Biochemist: The target is an alpha-beta hydrolase superfamily lysophospholipase from Streptomyces.

Its sequence, possibly a single domain, is MTSGTLTTHDGTRIAHRDHHPTGRPTTTFLLLHGLAGHQGEWGTLAAQLSADGHRVVTYDARGHGVSTRTPATTTREAHVQDAIALIADLDWPP

The starting minibinder is MILVMRLTRVERLPDGRYVLFFDYESEEGPGTVILVWENLDNPQVGAWYEFDSERKELSRRPN

Structural biologist: Every structure and binding outcome here is predicted from a modeled interface, not measured.

Biochemist: The first step changes binder leucine 3 to phenylalanine, in strand 1. What happens?

Structural biologist: It ranks better and becomes the template, the design that further changes are made on and compared with. Leu3 only grazes target Leu49, whereas Phe3 rests against both Leu49 and Phe29. The larger ring probably bridges these hydrophobic side chains, one on a target helix and one on a strand.

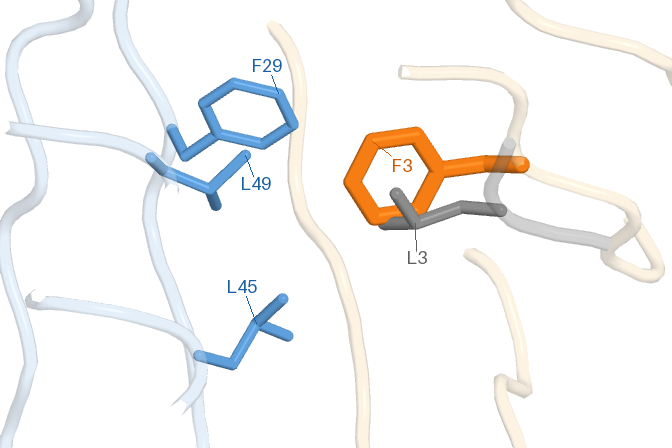
Binder leucine 3 (gray) to phenylalanine (orange), with target Phe29, Leu45 and Leu49 in blue. Each close-up shows one of several predicted models, with close polar atoms joined by dashes; the text follows the consensus of the predictions, so the two can differ.

Biochemist: What about isoleucine 34 to leucine, in strand 3?

Structural biologist: The calculation strongly disfavors it. Both residues lie against target Leu30 and share a backbone hydrogen bond with it, so the local contacts don't explain the drop. Isoleucine branches at its beta carbon, which may better support the extended backbone needed for strand pairing.

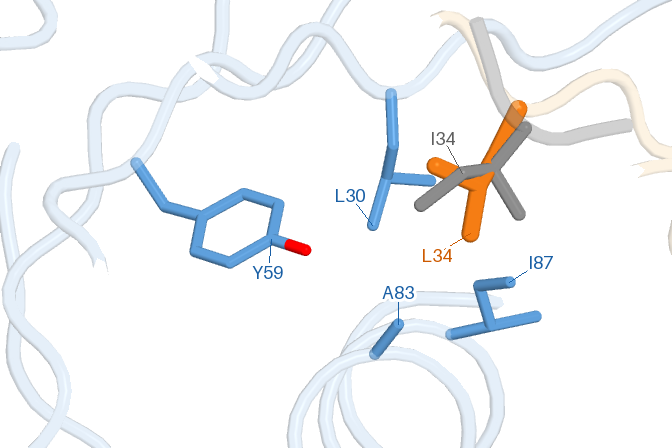
Binder isoleucine 34 to leucine, with target Leu30, Tyr59, Ala83 and Ile87.

Biochemist: And leucine 13 to glutamate, isoleucine 34 to methionine and valine 36 to lysine together?

Structural biologist: That ranks worse. Binder Met34 keeps the contacts with target Leu30, but Glu13 and Lys36 hardly reach target Ile87, which both old residues covered, and position 36 loses target Trp92. Charges probably suit this hydrophobic patch poorly, though the methionine may share the blame.

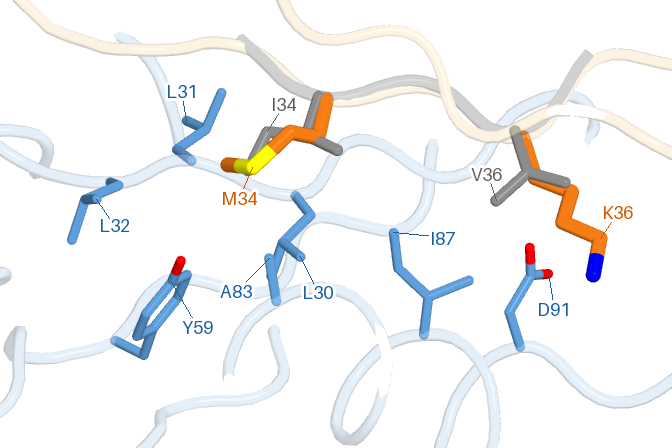
Binder isoleucine 34 to methionine and valine 36 to lysine, with target residues including Leu30 and Ile87.

Biochemist: How do phenylalanine 3 to leucine, valine 36 to proline and serine 53 to threonine fare?

Structural biologist: They are predicted to diminish binding. Binder position 3 loses target Leu49, position 36 loses target Trp92, and loop residue 53 shifts from target Thr27 and Phe29 toward Leu49 and Asp52. Proline also lacks the amide hydrogen used in strand pairing, but its effect isn't isolated.

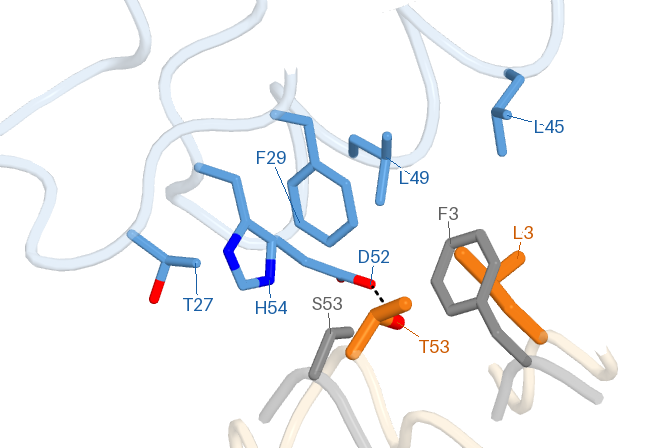
Binder serine 53 to threonine and phenylalanine 3 to leucine, with target residues including Phe29, Leu49 and Asp52.

Biochemist: What comes of proline 30 to valine, isoleucine 34 to leucine and phenylalanine 51 to glutamine?

Structural biologist: The design ranks far worse. The backbone hydrogen bonds to target Gly34 and Leu30 survive, but binder Gln51 only brushes target Thr27 and Phe29, where the ring used to sit. Leu34 is very costly alone, so I can't say what the other changes contribute.

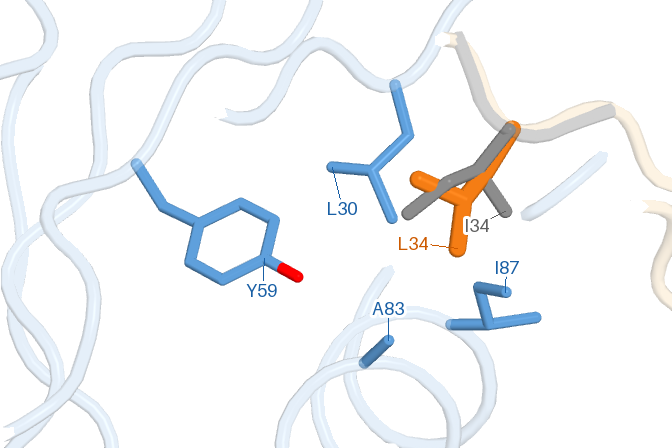
Binder isoleucine 34 to leucine, shown with target Leu30, Tyr59, Ala83 and Ile87.

Biochemist: The next step has arginine 9 to tyrosine, glutamate 54 to leucine and lysine 56 to valine.

Structural biologist: It is heavily disfavored by the calculation. Binder Tyr9 still meets target Val80 but loses the salt bridge to Glu77. Binder Val56 touches target Thr26 in place of hydrogen bonding to the Pro94 backbone. Binder Leu54 removes a negative charge beside target Asp52, yet any relief appears to be outweighed.

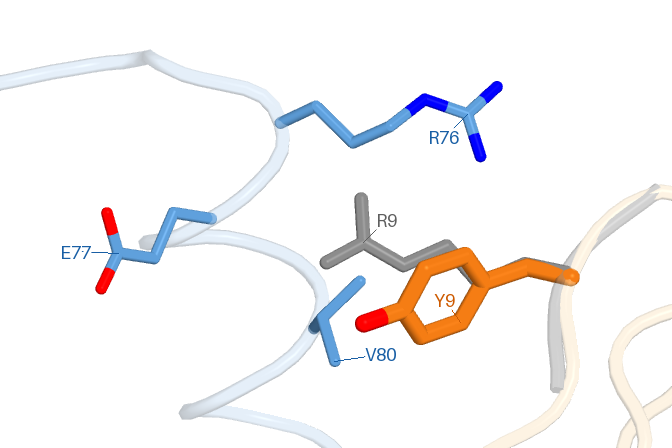
Binder arginine 9 to tyrosine, with target Arg76, Glu77 and Val80.

Biochemist: What about leucine 35 to tryptophan, serine 53 to aspartate and lysine 56 to proline?

Structural biologist: These are predicted to diminish binding sharply. Binder Trp35 keeps target Phe29 and adds a hydrogen bond to Thr27. However, binder Asp53 brings a like charge near target Asp52, and Pro56 loses the bond to target Pro94. Repulsion and a constrained backbone are both plausible causes.

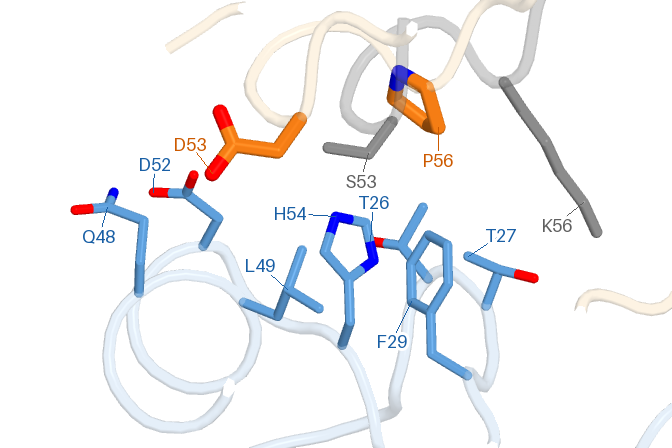
Binder serine 53 to aspartate and lysine 56 to proline, with target residues including Thr26, Asp52 and His54.

Biochemist: And isoleucine 34 to methionine by itself?

Structural biologist: It ranks far worse. Binder Met34 retains target Leu30 and even reaches Tyr59, but elsewhere Phe3 loses target Phe29 and Leu13 loses target Ile87. Like leucine, methionine lacks beta branching, which suggests that shape matters here beyond hydrophobicity.

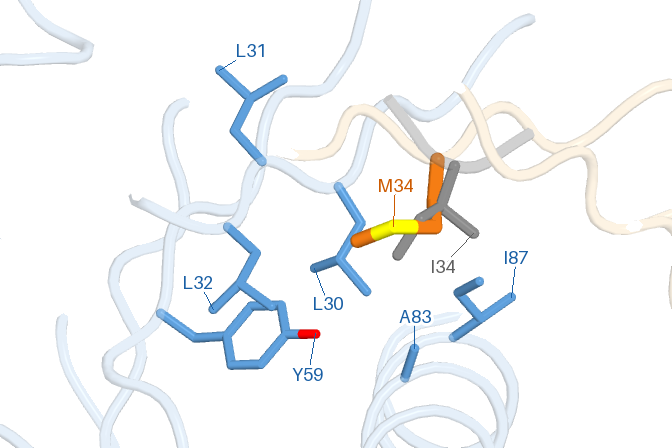
Binder isoleucine 34 to methionine, with target residues including Leu30 and Tyr59.

Biochemist: How does phenylalanine 3 to tyrosine do?

Structural biologist: The calculation disfavors it. Binder Tyr3 keeps target Leu49, adds Leu45 and hydrogen bonds to Gln48, but leaves Phe29. The hydroxyl seems to draw the ring toward the target helix, sacrificing the bridge to the strand.

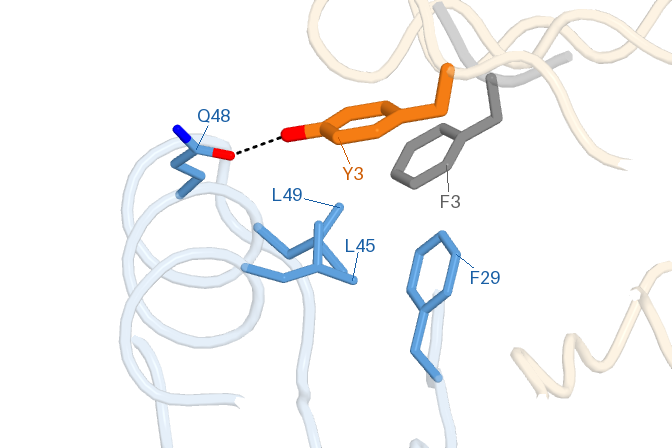
Binder phenylalanine 3 to tyrosine, with target Phe29, Leu45, Gln48 and Leu49.

Biochemist: What of phenylalanine 3 to leucine, tryptophan 37 to lysine and glutamate 38 to proline?

Structural biologist: That combination ranks worse. Binder Leu3 makes only glancing contact with target Phe29 and Leu49, while positions 37 and 38 have no lasting target contact before or after. Given the first step, losing the ring at 3 is the likeliest cause.

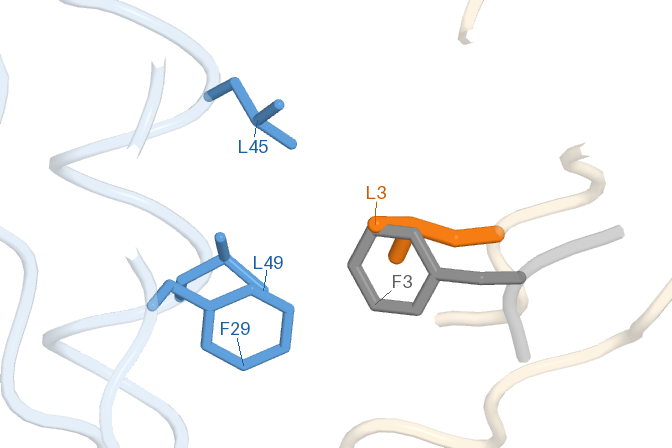
Binder phenylalanine 3 to leucine, with target Phe29, Leu45 and Leu49.

Biochemist: Then leucine 13 to alanine, serine 26 to glutamine and leucine 35 to isoleucine?

Structural biologist: The set is predicted to diminish binding. Binder Gln26 reaches target Trp42 better than serine does, and Ile35 preserves the contact with target Phe29. The short Ala13 nearly loses target Ile87, and binder Phe3 slips off target Phe29. Either loss could contribute.

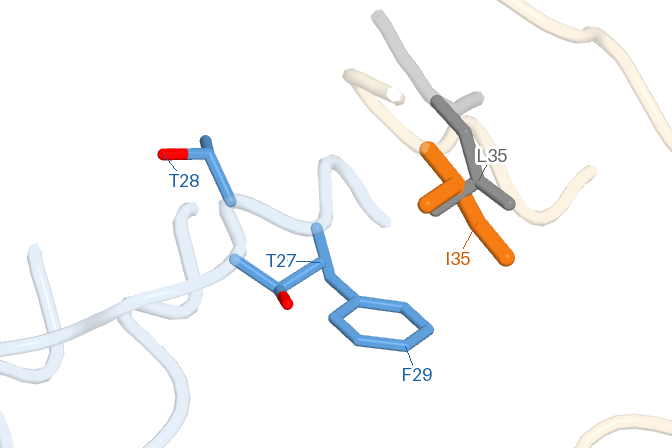
Binder leucine 35 to isoleucine, with target Thr27, Thr28 and Phe29.

Biochemist: What does valine 33 to isoleucine do, in strand 3?

Structural biologist: The ranking is essentially unchanged, so the template keeps valine. Both side chains sit against target Phe29 and Leu31. Both are hydrophobic and beta-branched, and the extra carbon appears to be tolerated without benefit.

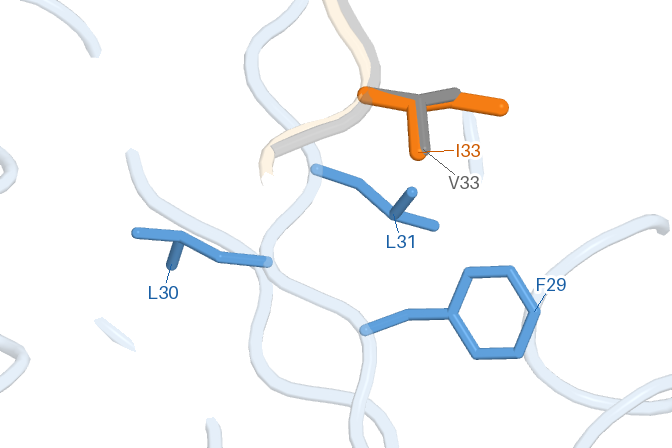
Binder valine 33 to isoleucine, with target Phe29, Leu30 and Leu31.

Biochemist: And leucine 13 to glutamate, phenylalanine 21 to methionine and glutamate 54 to proline?

Structural biologist: Together they rank far worse. In binder strand 2, Phe21 covers target Val80 and Ala83, while Met21 keeps only Val80. Binder Glu13 largely leaves target Ile87, and Pro54 lies against target Asp52. Thinner hydrophobic cover on the helix carrying Val80 is a reasonable explanation, though no change is isolated.

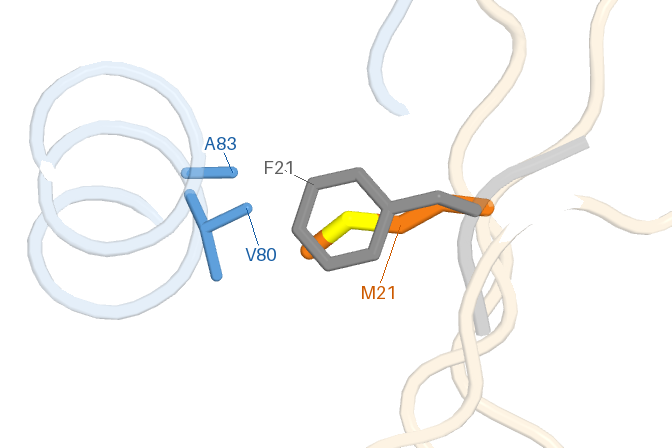
Binder phenylalanine 21 to methionine, with target Val80 and Ala83.

Biochemist: How about glutamate 11 to aspartate, glutamate 28 to lysine and glutamate 54 to valine?

Structural biologist: This step is disfavored by the calculation. The shorter binder Asp11 retains target Ile84 but loses Val80. Binder Lys28 gives up glutamate's hydrogen bonds to target Thr44 and only skims Glu41. Val54 removes the like charge near target Asp52, apparently without making up for those losses.

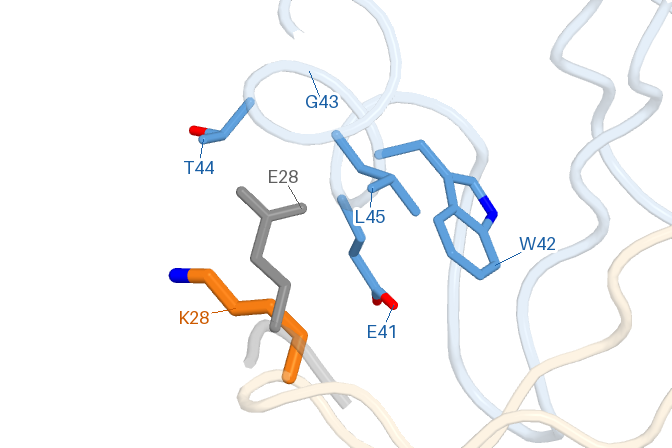
Binder glutamate 28 to lysine, with target residues including Glu41 and Thr44.

Biochemist: What happens with serine 26 to aspartate, in a loop?

Structural biologist: It ranks worse. Binder Ser26 lightly touches target Trp42 and Leu45, whereas Asp26 has no consistent partner, and binder Phe3 loses target Phe29. A carboxylate may be unwelcome beside that hydrophobic surface, but such faint local contacts explain little.

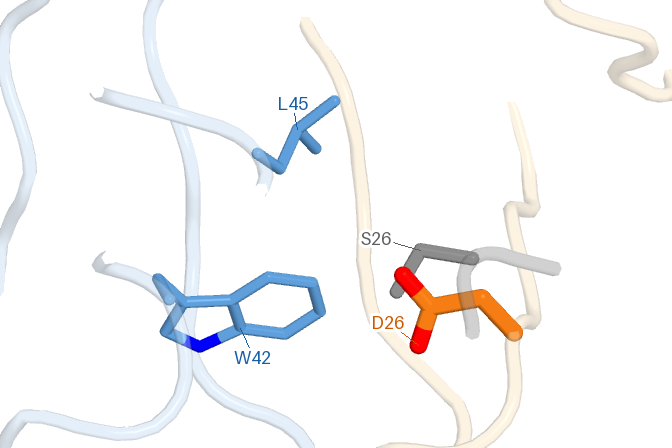
Binder serine 26 to aspartate, with target Trp42 and Leu45.

Biochemist: And lysine 56 to arginine, in strand 5?

Structural biologist: Predicted binding stays about level, and the template keeps lysine. The hydrogen bond moves from the backbone of target Pro94 to that of Thr26, so one long, positive donor seems able to stand in for another.

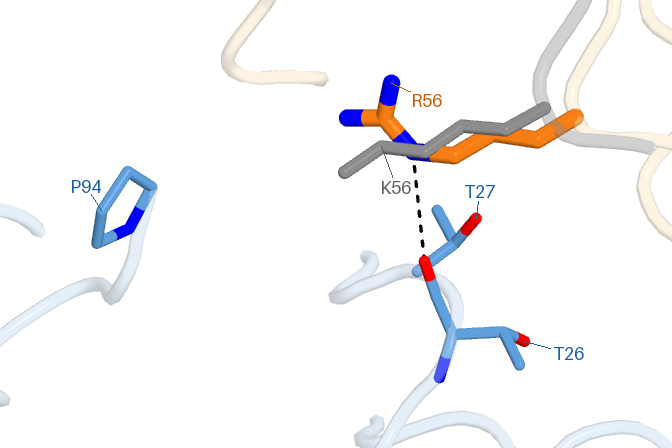
Binder lysine 56 to arginine, with target Thr26, Thr27 and Pro94.

Biochemist: What about valine 36 to alanine, in strand 3?

Structural biologist: That is predicted to diminish binding. Binder Val36 nestles against target Ile87 and Trp92, while Ala36 only grazes target Thr28 and Ile87. Lysine and proline here also lose that tryptophan, and this single change suggests that valine's fit matters.

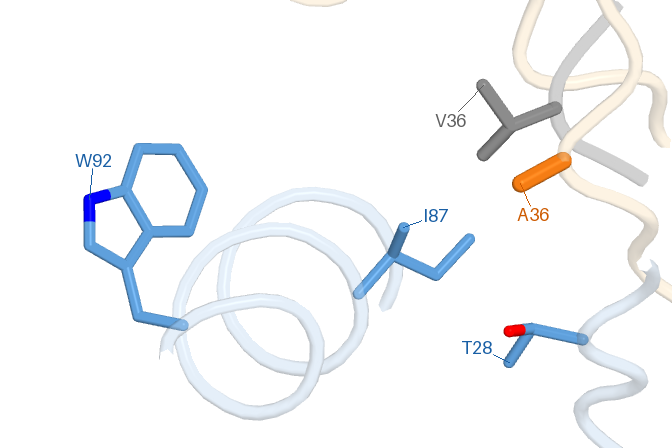
Binder valine 36 to alanine, with target Thr28, Ile87 and Trp92.

Biochemist: How do arginine 9 to lysine, phenylalanine 51 to leucine and glutamate 54 to arginine fare?

Structural biologist: They are predicted to boost binding, and all three enter the template. Binder Lys9 keeps target Val80 but loses the Glu77 salt bridge, and Leu51 keeps target Phe29 but loses Thr27. Binder Arg54 replaces a like charge beside target Asp52 with a salt bridge. That reversal is a plausible source of the gain, although it is never tested alone.

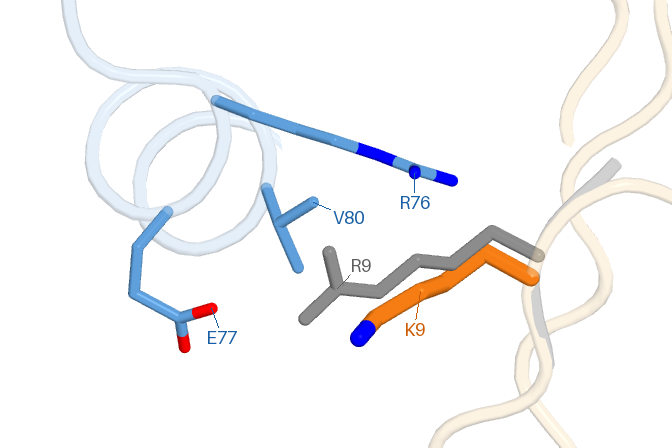
Binder arginine 9 to lysine, with target Arg76, Glu77 and Val80.

Biochemist: And threonine 32 to isoleucine, in strand 3?

Structural biologist: It ranks about the same as the new template, so threonine stays. Binder Ile32 preserves the backbone hydrogen bond to target Leu32 and adds side-chain contact there, while binder Val19 loses target Ile84. The two effects may cancel.

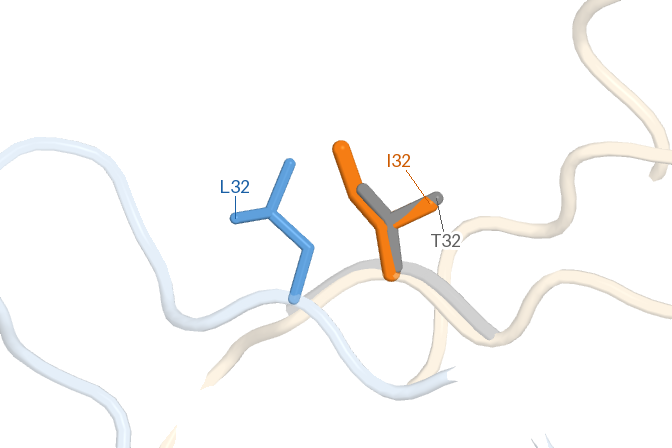
Binder threonine 32 to isoleucine, with target Leu32.

Biochemist: Which design ranks best overall?

Structural biologist: The one carrying leucine 3 to phenylalanine, arginine 9 to lysine, phenylalanine 51 to leucine and glutamate 54 to arginine. It ranks far better than the start, and its interface is predicted with confidence.

Its sequence is MIFVMRLTKVERLPDGRYVLFFDYESEEGPGTVILVWENLDNPQVGAWYELDSRRKELSRRPN

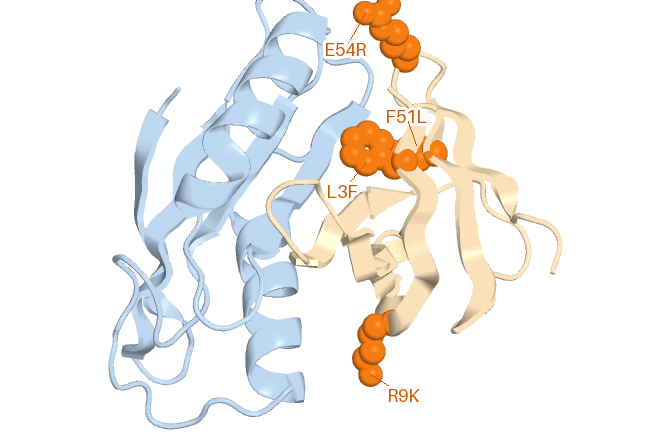
The final complex, with the target in pale blue, the binder in pale orange and side chains that differ from the start as orange spheres.

Biochemist: So what does this target want from a binder?

Structural biologist: The predictions favor a paired strand with hydrophobic contacts on both sides. Binder positions 30, 32 and 34 form backbone hydrogen bonds with target Gly34, Leu32 and Leu30, and isoleucine is strongly preferred at 34.

On one side, binder Phe3 bridges target Phe29 and Leu49, with hydrophobic residues at binder positions 33, 35 and 51 also surrounding Phe29. On the other, binder Leu13, Val19, Phe21 and Val36 cover target Val80, Ala83, Ile84, Ile87 and Trp92. At the rim, the favored design has serine at 53 hydrogen bonding to target His54, arginine at 54 facing target Asp52, and a long, positive donor at 56, though the evidence there comes mostly from combined changes.

The calculation argues against leucine or methionine at binder position 34, leucine or tyrosine at 3, alanine at 36 and aspartate at 26. Less certainly, it discourages charged or small residues facing target Ile87 and acidic ones beside target Asp52.